# Shaping a minibinder to pyridoxine/pyridoxamine 5'-phosphate oxidase

A lone tryptophan lies among the residues of this site on Mycobacterium pyridoxine/pyridoxamine 5'-phosphate oxidase, offering a hydrogen bond from its ring. The rest of the site spans strands, loops and helices, and the binder that meets it is a 74-residue miniprotein. Nothing here has been assayed: the structures and all effects on binding are a model's predictions.

Target sequence: MGKFSHLTFGATLAAGSHPGSVDAVAGPDDSRAASGFVEKDGSPDLDTDWLADGWLALLRKWIDDAERAGLAEPNAMVLATVADGRPVSRSVLCKGADETGITFFTNYDSDKGAELAATPYASATFPWYQLGRQVHVRGPVSRVDPQVTRDYWAKRPRGSQLGAWASHQSRPIASRAVLLGQLAEVTARFADTEQVPVPPNWGGYLIAPEVVEFWQGRENRLHNRIRVIGGQVERLQP

Starting binder sequence: MYWFDYKRKNKNGVEYDLFDDDAIYFDNAEVQRASNSAKTKKSDKEFLRLLIAQLIKDGDYETAAQILRALLKL

The two are predicted to dock like this:
Amino acid sequence: MGKFSHLTFGATLAAGSHPGSVDAVAGPDDSRAASGFVEKDGSPDLDTDWLADGWLALLRKWIDDAERAGLAEPNAMVLATVADGRPVSRSVLCKGADETGITFFTNYDSDKGAELAATPYASATFPWYQLGRQVHVRGPVSRVDPQVTRDYWAKRPRGSQLGAWASHQSRPIASRAVLLGQLAEVTARFADTEQVPVPPNWGGYLIAPEVVEFWQGRENRLHNRIRVIGGQVERLQP
Amino acid sequence: MYWFDYKRKNKNGVEYDLFDDDAIYFDNAEVQRASNSAKTKKSDKEFLRLLIAQLIKDGDYETAAQILRALLKL
């Protein structure tokens, strides 16, 4: 008996404007659907018309869907970079997006900062396994306009701002106690400063959307894959 | 620019960004809240005082003394 073969509720399918294509019809706490692992049979298939309003509109929708589904880190993405010709990756938060790309913030002198300086290209993967979804964004990397960095920095809690000043990110340190001592020194340094300034080595990176790929899991490995490159939207075989 | 601002709360209701890789987080909820606090000299002093108190409770007197020296500069 296919519990997940229900008719899709009231969905109007138009690319980029169809938020209901991912709505679950199952109640809370049922089976594996409560864990959000696999899209049900009978839900709308991802297709090229979902991209009619562009990659950004759909990415924003899918991040919002992840948040509404209760995923802990809707905007977390695995960032892949190159170190001496070899792949390296770590999770970061996608903090912003517009037509020119997606943005995350970091220490420019960190390992990832040095890697991007040497090879200014990155791939980012949003792994929404609980929804049976994935998005890849890859392309050239550049630093964002300093105003974008200042705008985001102003939103950070003071503790996070002081932490960014205290940490020599990626560099070895003897203990957490030494790190806490550095944090205390920075806290004292800026005690009379209402607005902690942006560190010169801190800011945003933009990943230009040279290639964006949307993935929707389906039974029997018949996954829907839609790639956007150079304004062209193509279905890819699974 | 569209901004994404999704914050988790730990078991004590304190907001955090799990993958903010340049943030320093504390297990003690009162210390963490003070670290996240409004942007004033008074809140900085309170954060350092709470951190010192926790370090003393944990038996880390050398670190507590280092933090106290920073507090005295406020």
């Amino acid at each position: 008996m296919g519990k997940f073969s229900h008719l899709t509720f009231g969905a109007t399918l138009a690319a980029g404007s169809h938020p209901g294509s991912v709505d679950a019809v199952a109640g809370p706490d049922d089976s594996r659907a409560a864990s959000g692992f696999v899209e049900k049979d009978g839900s709308p298939d991802l297709d090229t018309d979902w991209l009619a309003d562009g990659w950004l509109a759909l990415l924003r929708k899918w991040i919002d869907d992840a948040e509404r589904a209760g995923l802990a880190e809707p905007n977390a993405m695995v960032l892949a970079t190159v170190a001496d010709g070899r792949p390296v990756s770590r999770s970061v938060l996608c903090k912003g997006a517009d037509e020119t790309g997606i943005t995350f913030f970091t220490n420019y002198d960190s390992d990832k900062g040095a890697e991007l300086a040497a090879t200014p290209y990155a791939s980012a993967t949003f792994p929404w396994y609980q929804l049976g979804r994935q998005v890849h964004v890859r392309g050239p990397v550049s630093r964002v306009d300093p105003q974008v960095t200042r705008d985001y920095w102003a939103k950070r809690p003071r503790g996070s701002q002081l932490g960014a000043w205290a940490s020599h990110q990626s560099r070895p340190i003897a203990s957490r106690a030494v790190l806490l001592g550095q944090l205390a020194e920075v806290t004292a340094r800026f005690a009379d400063t209402e607005q902690v300034p942006v560190p010169p080595n801190w800011g945003g990176y933009l990943i230009a959307p040279e290639v964006v790929e949307f993935w929707q899991g389906r039974e029997n490995r018949l996954h829907n894959r839609i790639r956007v490159i150079g304004g062209q939207v193509e279905r890819l075989q699974p | 620019m569209y901004w994404f601002d999704y914050k988790r709360k730990n078991k004590n209701g304190v907001e955090y960004d799990l993958f903010d890789d340049d943030a320093i987080y504390f297990d003690n909820a009162e210390v963490q809240r003070a670290s996240n606090s409004a942007k004033t000299k008074k809140s900085d002093k309170e954060f350092l005082r709470l951190l010192i108190a926790q370090l003393i409770k944990d038996g880390d007197y050398e670190t507590a003394a280092q933090i106290l020296r920073a507090l005295l500069k406020l």

## The amino-terminal loop and the central loop

The first candidate changes binder tyrosine 2 to valine and is predicted to bind about as well as the start. Valine gives up target Leu56 but keeps the contact with Arg60 and the backbone hydrogen bond to Ala97, suggesting that the ring is dispensable. The edit is not kept.

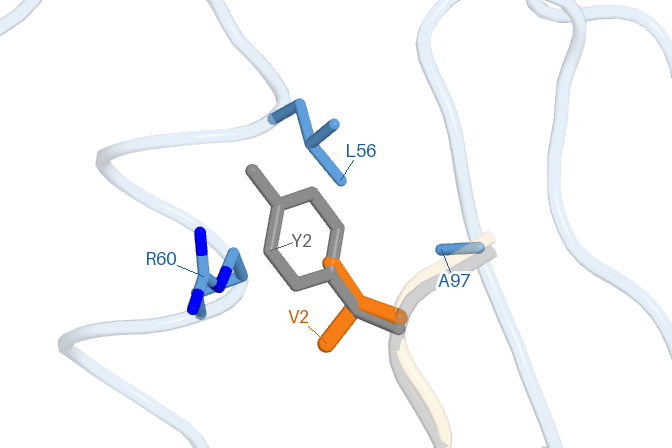
Tyrosine 2 to valine, with the old side chain in gray, the new one in orange, and target Leu56, Arg60 and Ala97 in blue. Each close-up shows one of several predicted models, with close polar atoms joined by dashes; the discussion ignores those that don't recur across predictions.

Changing phenylalanine 26 to glycine, in the binder's central loop, is predicted to destabilize the complex. The ring rests on target Leu180, whereas glycine cannot be placed reliably. Losing a nonpolar contact while loosening the backbone probably unsettles the loop, and phenylalanine stays.

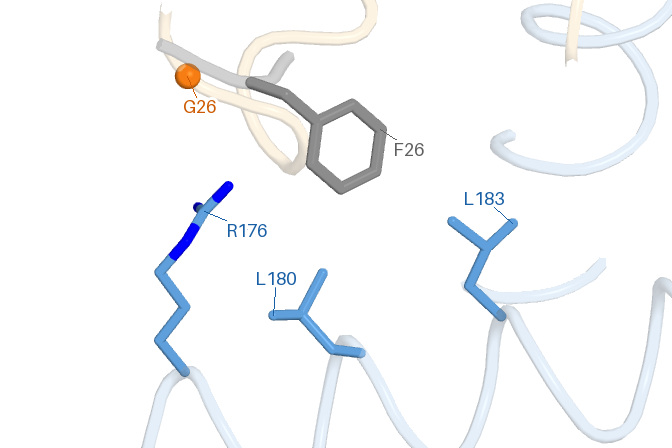
Phenylalanine 26 to glycine, beside target Arg176, Leu180 and Leu183.

In the same loop, leucine 18 to asparagine leaves predicted binding essentially unchanged. Leucine lies against target Glu73, while asparagine hydrogen bonds to Glu73, Asn75 and Lys95. Binder Asp17, however, loses its salt bridge to that lysine, and new polar bonds may only repay the cost of shedding water. The start remains the best design so far.

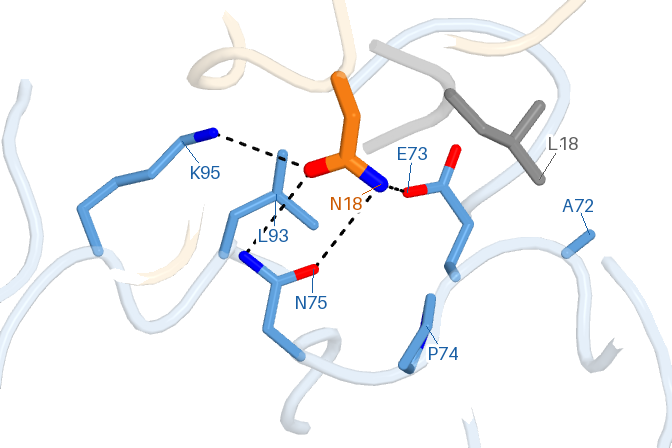
Leucine 18 to asparagine near target Glu73, Asn75 and Lys95, with the old binder laid onto the new pose.

Phenylalanine 4 to isoleucine is predicted to be neutral. The smaller side chain no longer reaches target Arg60 or Ala97, but it still meets Ile63 and Cys94, and the backbone bond to Lys95 survives. A branched hydrophobic residue seems adequate here, though the edit is not adopted.

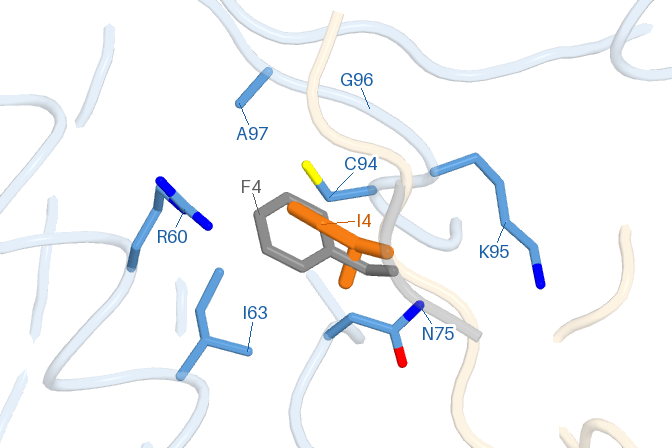
Phenylalanine 4 to isoleucine, among target Arg60, Ile63, Cys94 and Lys95.

## The second helix and the polar loop contacts

In the binder's second helix, leucine 51 to isoleucine makes no appreciable difference to predicted binding. Leucine has no consistent partner on the target, and isoleucine only grazes Leu180 and Leu183, so little changes at the interface. Leucine is retained.

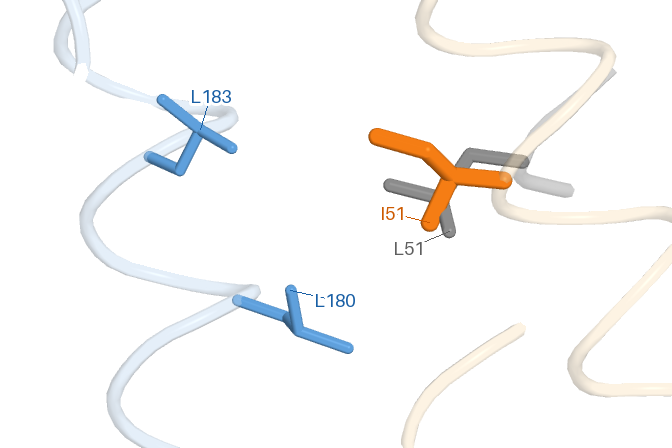
Leucine 51 to isoleucine, near target Leu180 and Leu183.

A candidate with aspartate 21 to leucine is predicted to match the best design so far. The aspartate forms a salt bridge with target Lys112 and hydrogen bonds with Gln169, while leucine merely brushes Ser91 and Gln169. A new salt bridge between binder Arg8 and target Glu73 may compensate. The edit is set aside.

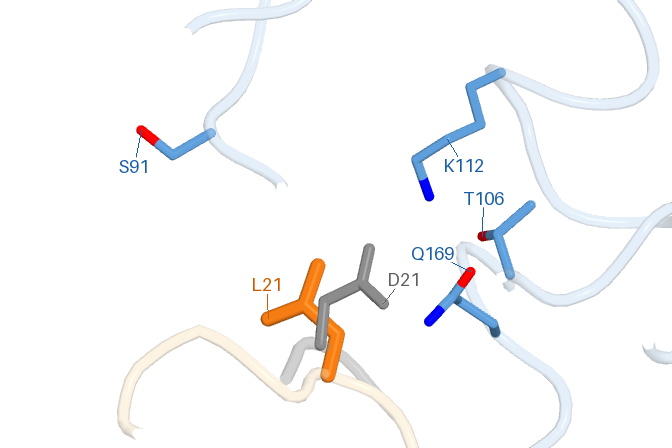
Aspartate 21 to leucine, with target Ser91, Lys112 and Gln169.

Together, methionine 1 to isoleucine and arginine 8 to serine have no net effect on predicted stability. Isoleucine keeps target Gly96 and trades Ala97 for Val148. On the binder's first strand, serine replaces packing against target Ala72 and Glu73 with hydrogen bonding to Glu73. These look like even exchanges, and neither is kept.

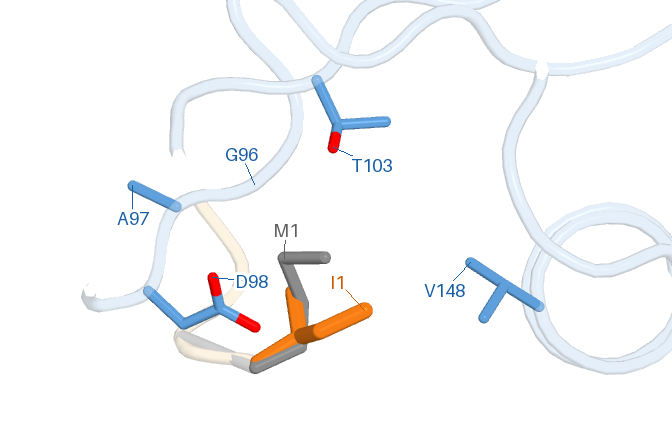
Methionine 1 to isoleucine, near target Gly96, Ala97 and Val148.

Pairing aspartate 22 to tryptophan with aspartate 44 to tyrosine also leaves predicted binding about level. Position 22 loses its salt bridge to target Arg156 and its hydrogen bond to Trp202, the site's tryptophan. Binder Tyr44 gives up a salt bridge to target Arg158 but spreads onto Gly159 and Leu162. The whole pose shifts, which obscures the part each edit plays, and the start still stands.

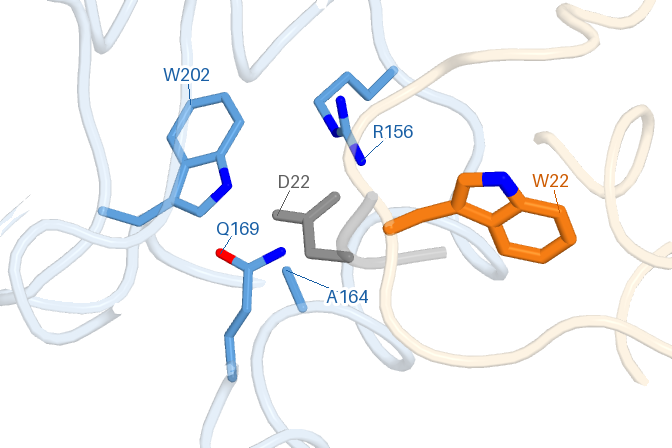
Aspartate 22 to tryptophan, with target Arg156, Ala164 and Trp202.

## The third helix and the loop over the target's strands

Alanine 70 to isoleucine, in the binder's third helix, is predicted to stabilize the complex. Alanine touches only target Ala184, whereas isoleucine also reaches Glu185. The larger side chain probably covers more of this helix face, including the nonpolar stem of the glutamate. This candidate becomes the best design so far.

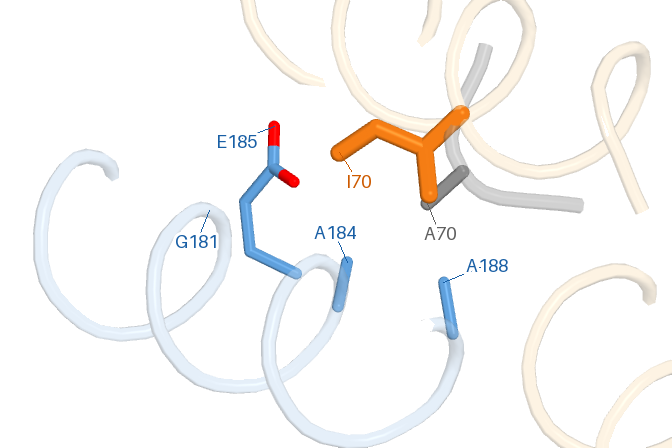
Alanine 70 to isoleucine, facing target Ala184 and Glu185.

On that background, aspartate 17 to arginine is predicted to bind no more tightly or weakly. Contact with target Leu93 persists, but the salt bridge to Lys95 gives way to neighboring positive charges. The contacts do not explain why this is tolerated. Aspartate stays.

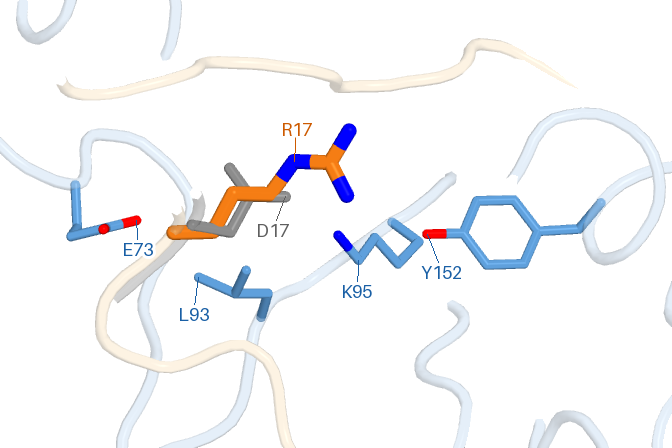
Aspartate 17 to arginine, beside target Leu93 and Lys95.

Predicted stability holds steady with phenylalanine 19 to tyrosine. Either ring lies against target Glu73, Ala76, Ser91 and Leu93, and tyrosine adds Val92. There appears to be room for the hydroxyl but little reward for it, so the edit is dropped.

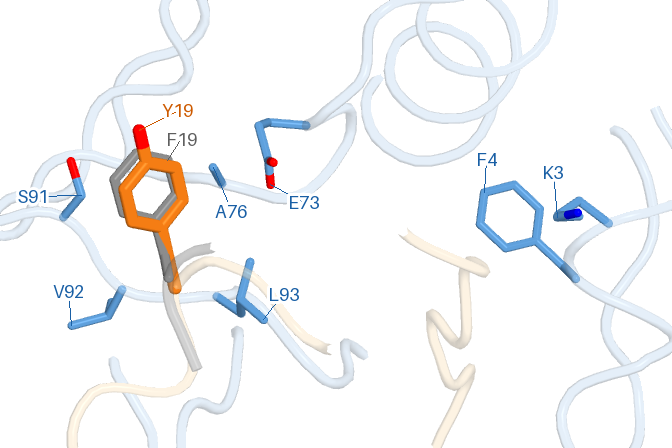
Phenylalanine 19 to tyrosine, with target Glu73, Ala76, Ser91, Val92 and Leu93.

With isoleucine 67 to valine, the binder is predicted to bind more tightly. Valine keeps target Ala184 and releases Leu180, which binder Leu51 and Leu55 now contact, while binder Asp60 meets target Ala177. Trimming one side chain may let the second and third helices settle more closely onto the target. The edit joins Ile70 in the best design so far.

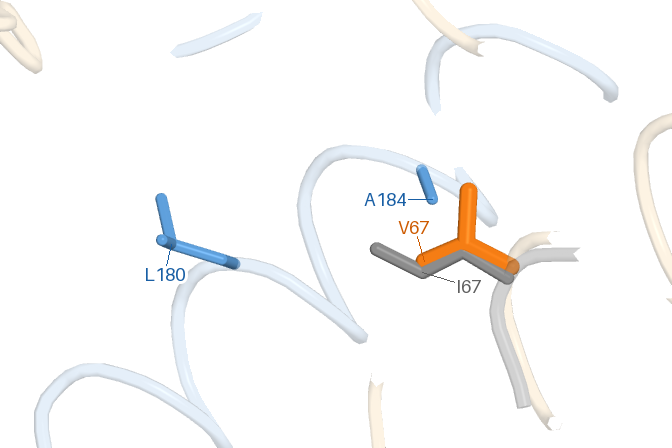
Isoleucine 67 to valine, facing target Leu180 and Ala184.

## Along the target's helices

The next candidate combines serine 35 to leucine with aspartate 44 to threonine and is predicted to bind far more tightly. In the first helix, leucine replaces a backbone hydrogen bond to target Gly159 with packing against Gly159 and Leu183. Threonine loses the salt bridge to target Arg158, keeps Thr187 and adds Ala191. Better nonpolar coverage plausibly outweighs the lost polar bonds, although neither edit can be credited alone. Both are carried forward.

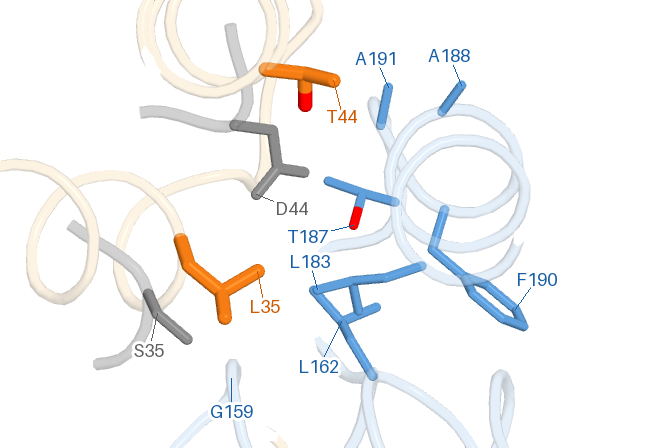
Serine 35 to leucine and aspartate 44 to threonine, with target Gly159, Leu183, Thr187 and Ala191.

Phenylalanine 26 to arginine, made with lysine 39 to glutamate, is predicted to destabilize the complex. The ring by now covers target Leu180 and Leu183, whereas arginine only skims Arg176. In the loop after the first helix, glutamate stays against target Arg158 but forfeits the salt bridge to Glu194. Either loss could be responsible, though the earlier glycine result suggests that the ring matters. Neither edit is kept.

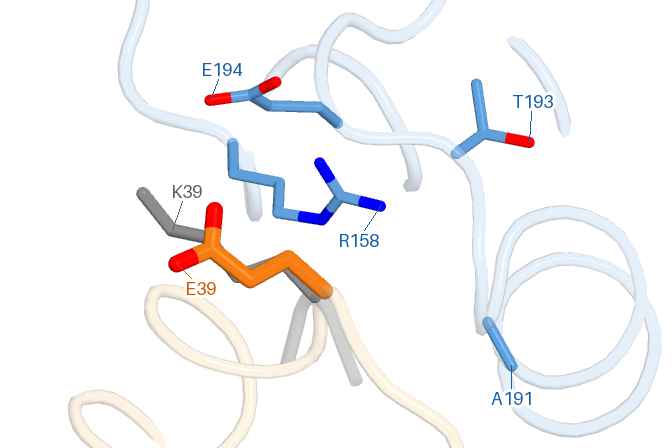
Lysine 39 to glutamate, near target Arg158 and Glu194.

A candidate with valine 67 to leucine is predicted to bind more weakly. Both residues touch target Ala184, but binder Thr63 now meets target Leu180 as binder Leu51 leaves it, and binder Tyr25 loses its hydrogen bond to target Arg176. Since valine outperforms both isoleucine and leucine, this spot probably suits a compact side chain. Valine remains.

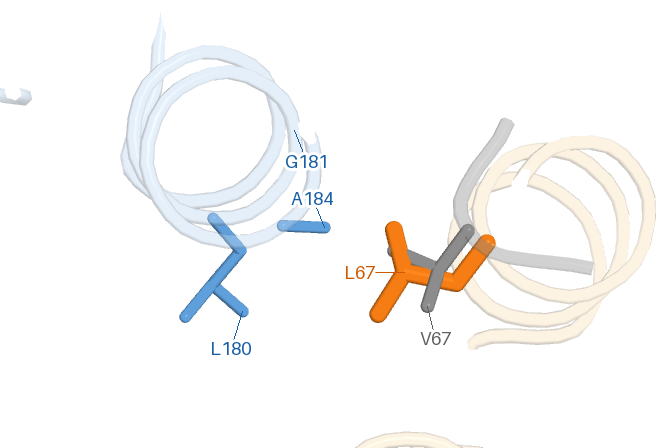
Valine 67 to leucine, facing target Leu180, Gly181 and Ala184.

## The loop aromatics and their polar neighbors

Combining tyrosine 6 to phenylalanine with lysine 39 to arginine leaves predicted affinity much the same. Without its hydroxyl, the ring still meets target Ile63, Glu67, Pro74 and Asn75. Arginine preserves the salt bridge to target Glu194 and bonds to its backbone, a gain perhaps offset by the nearby positive charge of Arg158. The pair is not adopted.

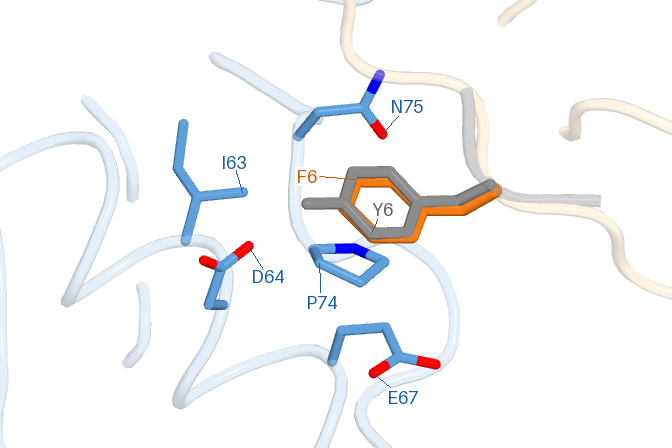
Tyrosine 6 to phenylalanine, among target Ile63, Glu67, Pro74 and Asn75.

Phenylalanine 19 to tyrosine, repeated on the present background, is again predicted to be neutral. This time tyrosine loses target Val92 while keeping the ring's other partners, so that contact seems to count for little. Phenylalanine stays.

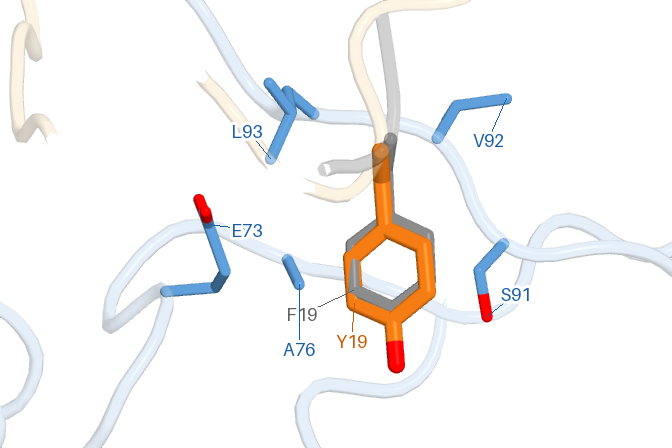
Phenylalanine 19 to tyrosine, beside target Ser91, Val92 and Leu93.

Tyrosine 2 to valine together with aspartate 22 to glutamine is predicted neither to stabilize nor to destabilize the complex. Valine keeps the contact with target Arg60 and the backbone bond to Ala97. Glutamine holds its bonds to target Ala164 and Gln169 and loses Trp202, with new packing against Asn107 perhaps making up the difference. Neither edit is retained.

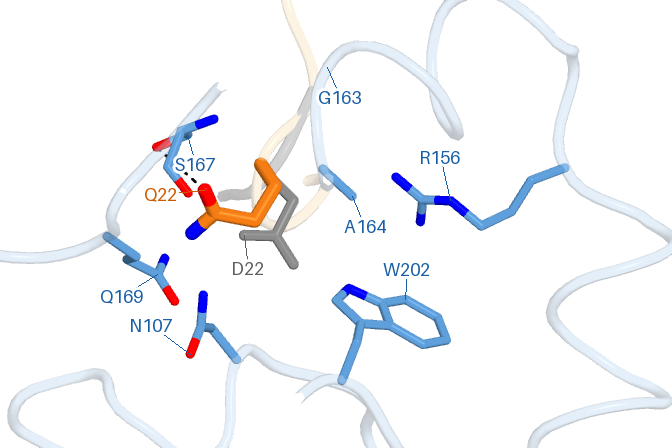
Aspartate 22 to glutamine, with target Asn107, Ala164, Gln169 and Trp202.

## The interface as a whole

The best design overall carries serine 35 to leucine, aspartate 44 to threonine, isoleucine 67 to valine and alanine 70 to isoleucine. It is predicted to bind far more tightly than the start, through a confidently modelled interface.

Final binder sequence: MYWFDYKRKNKNGVEYDLFDDDAIYFDNAEVQRALNSAKTKKSTKEFLRLLIAQLIKDGDYETAAQVLRILLKL

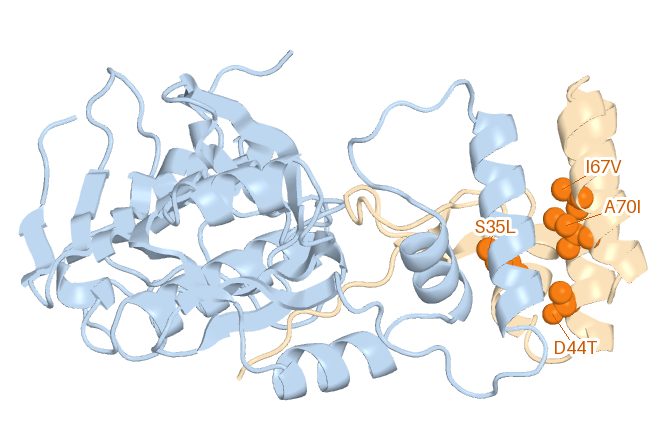
The final complex, with the target in pale blue, the binder in pale orange and the side chains that differ from the start as orange spheres.

The predictions favor well-fitted nonpolar coverage of the target helix around Leu180, Leu183, Ala184 and Thr187. On the binder, that means phenylalanine at 26, a compact valine at 67, a larger isoleucine at 70, and leucine at 35 paired with threonine at 44.

Elsewhere, binder positions 2 and 4 pair their backbones with a target strand, while hydrophobic side chains at 4, 6 and 19 cover the surface nearby. These positions and the acidic loop residues at 17, 21 and 22 tolerate the substitutions tried, without predicted gain. What the predictions disfavor is stripping the ring from position 26, whether alone or alongside a charge reversal at 39, and placing a bulkier residue than valine at 67.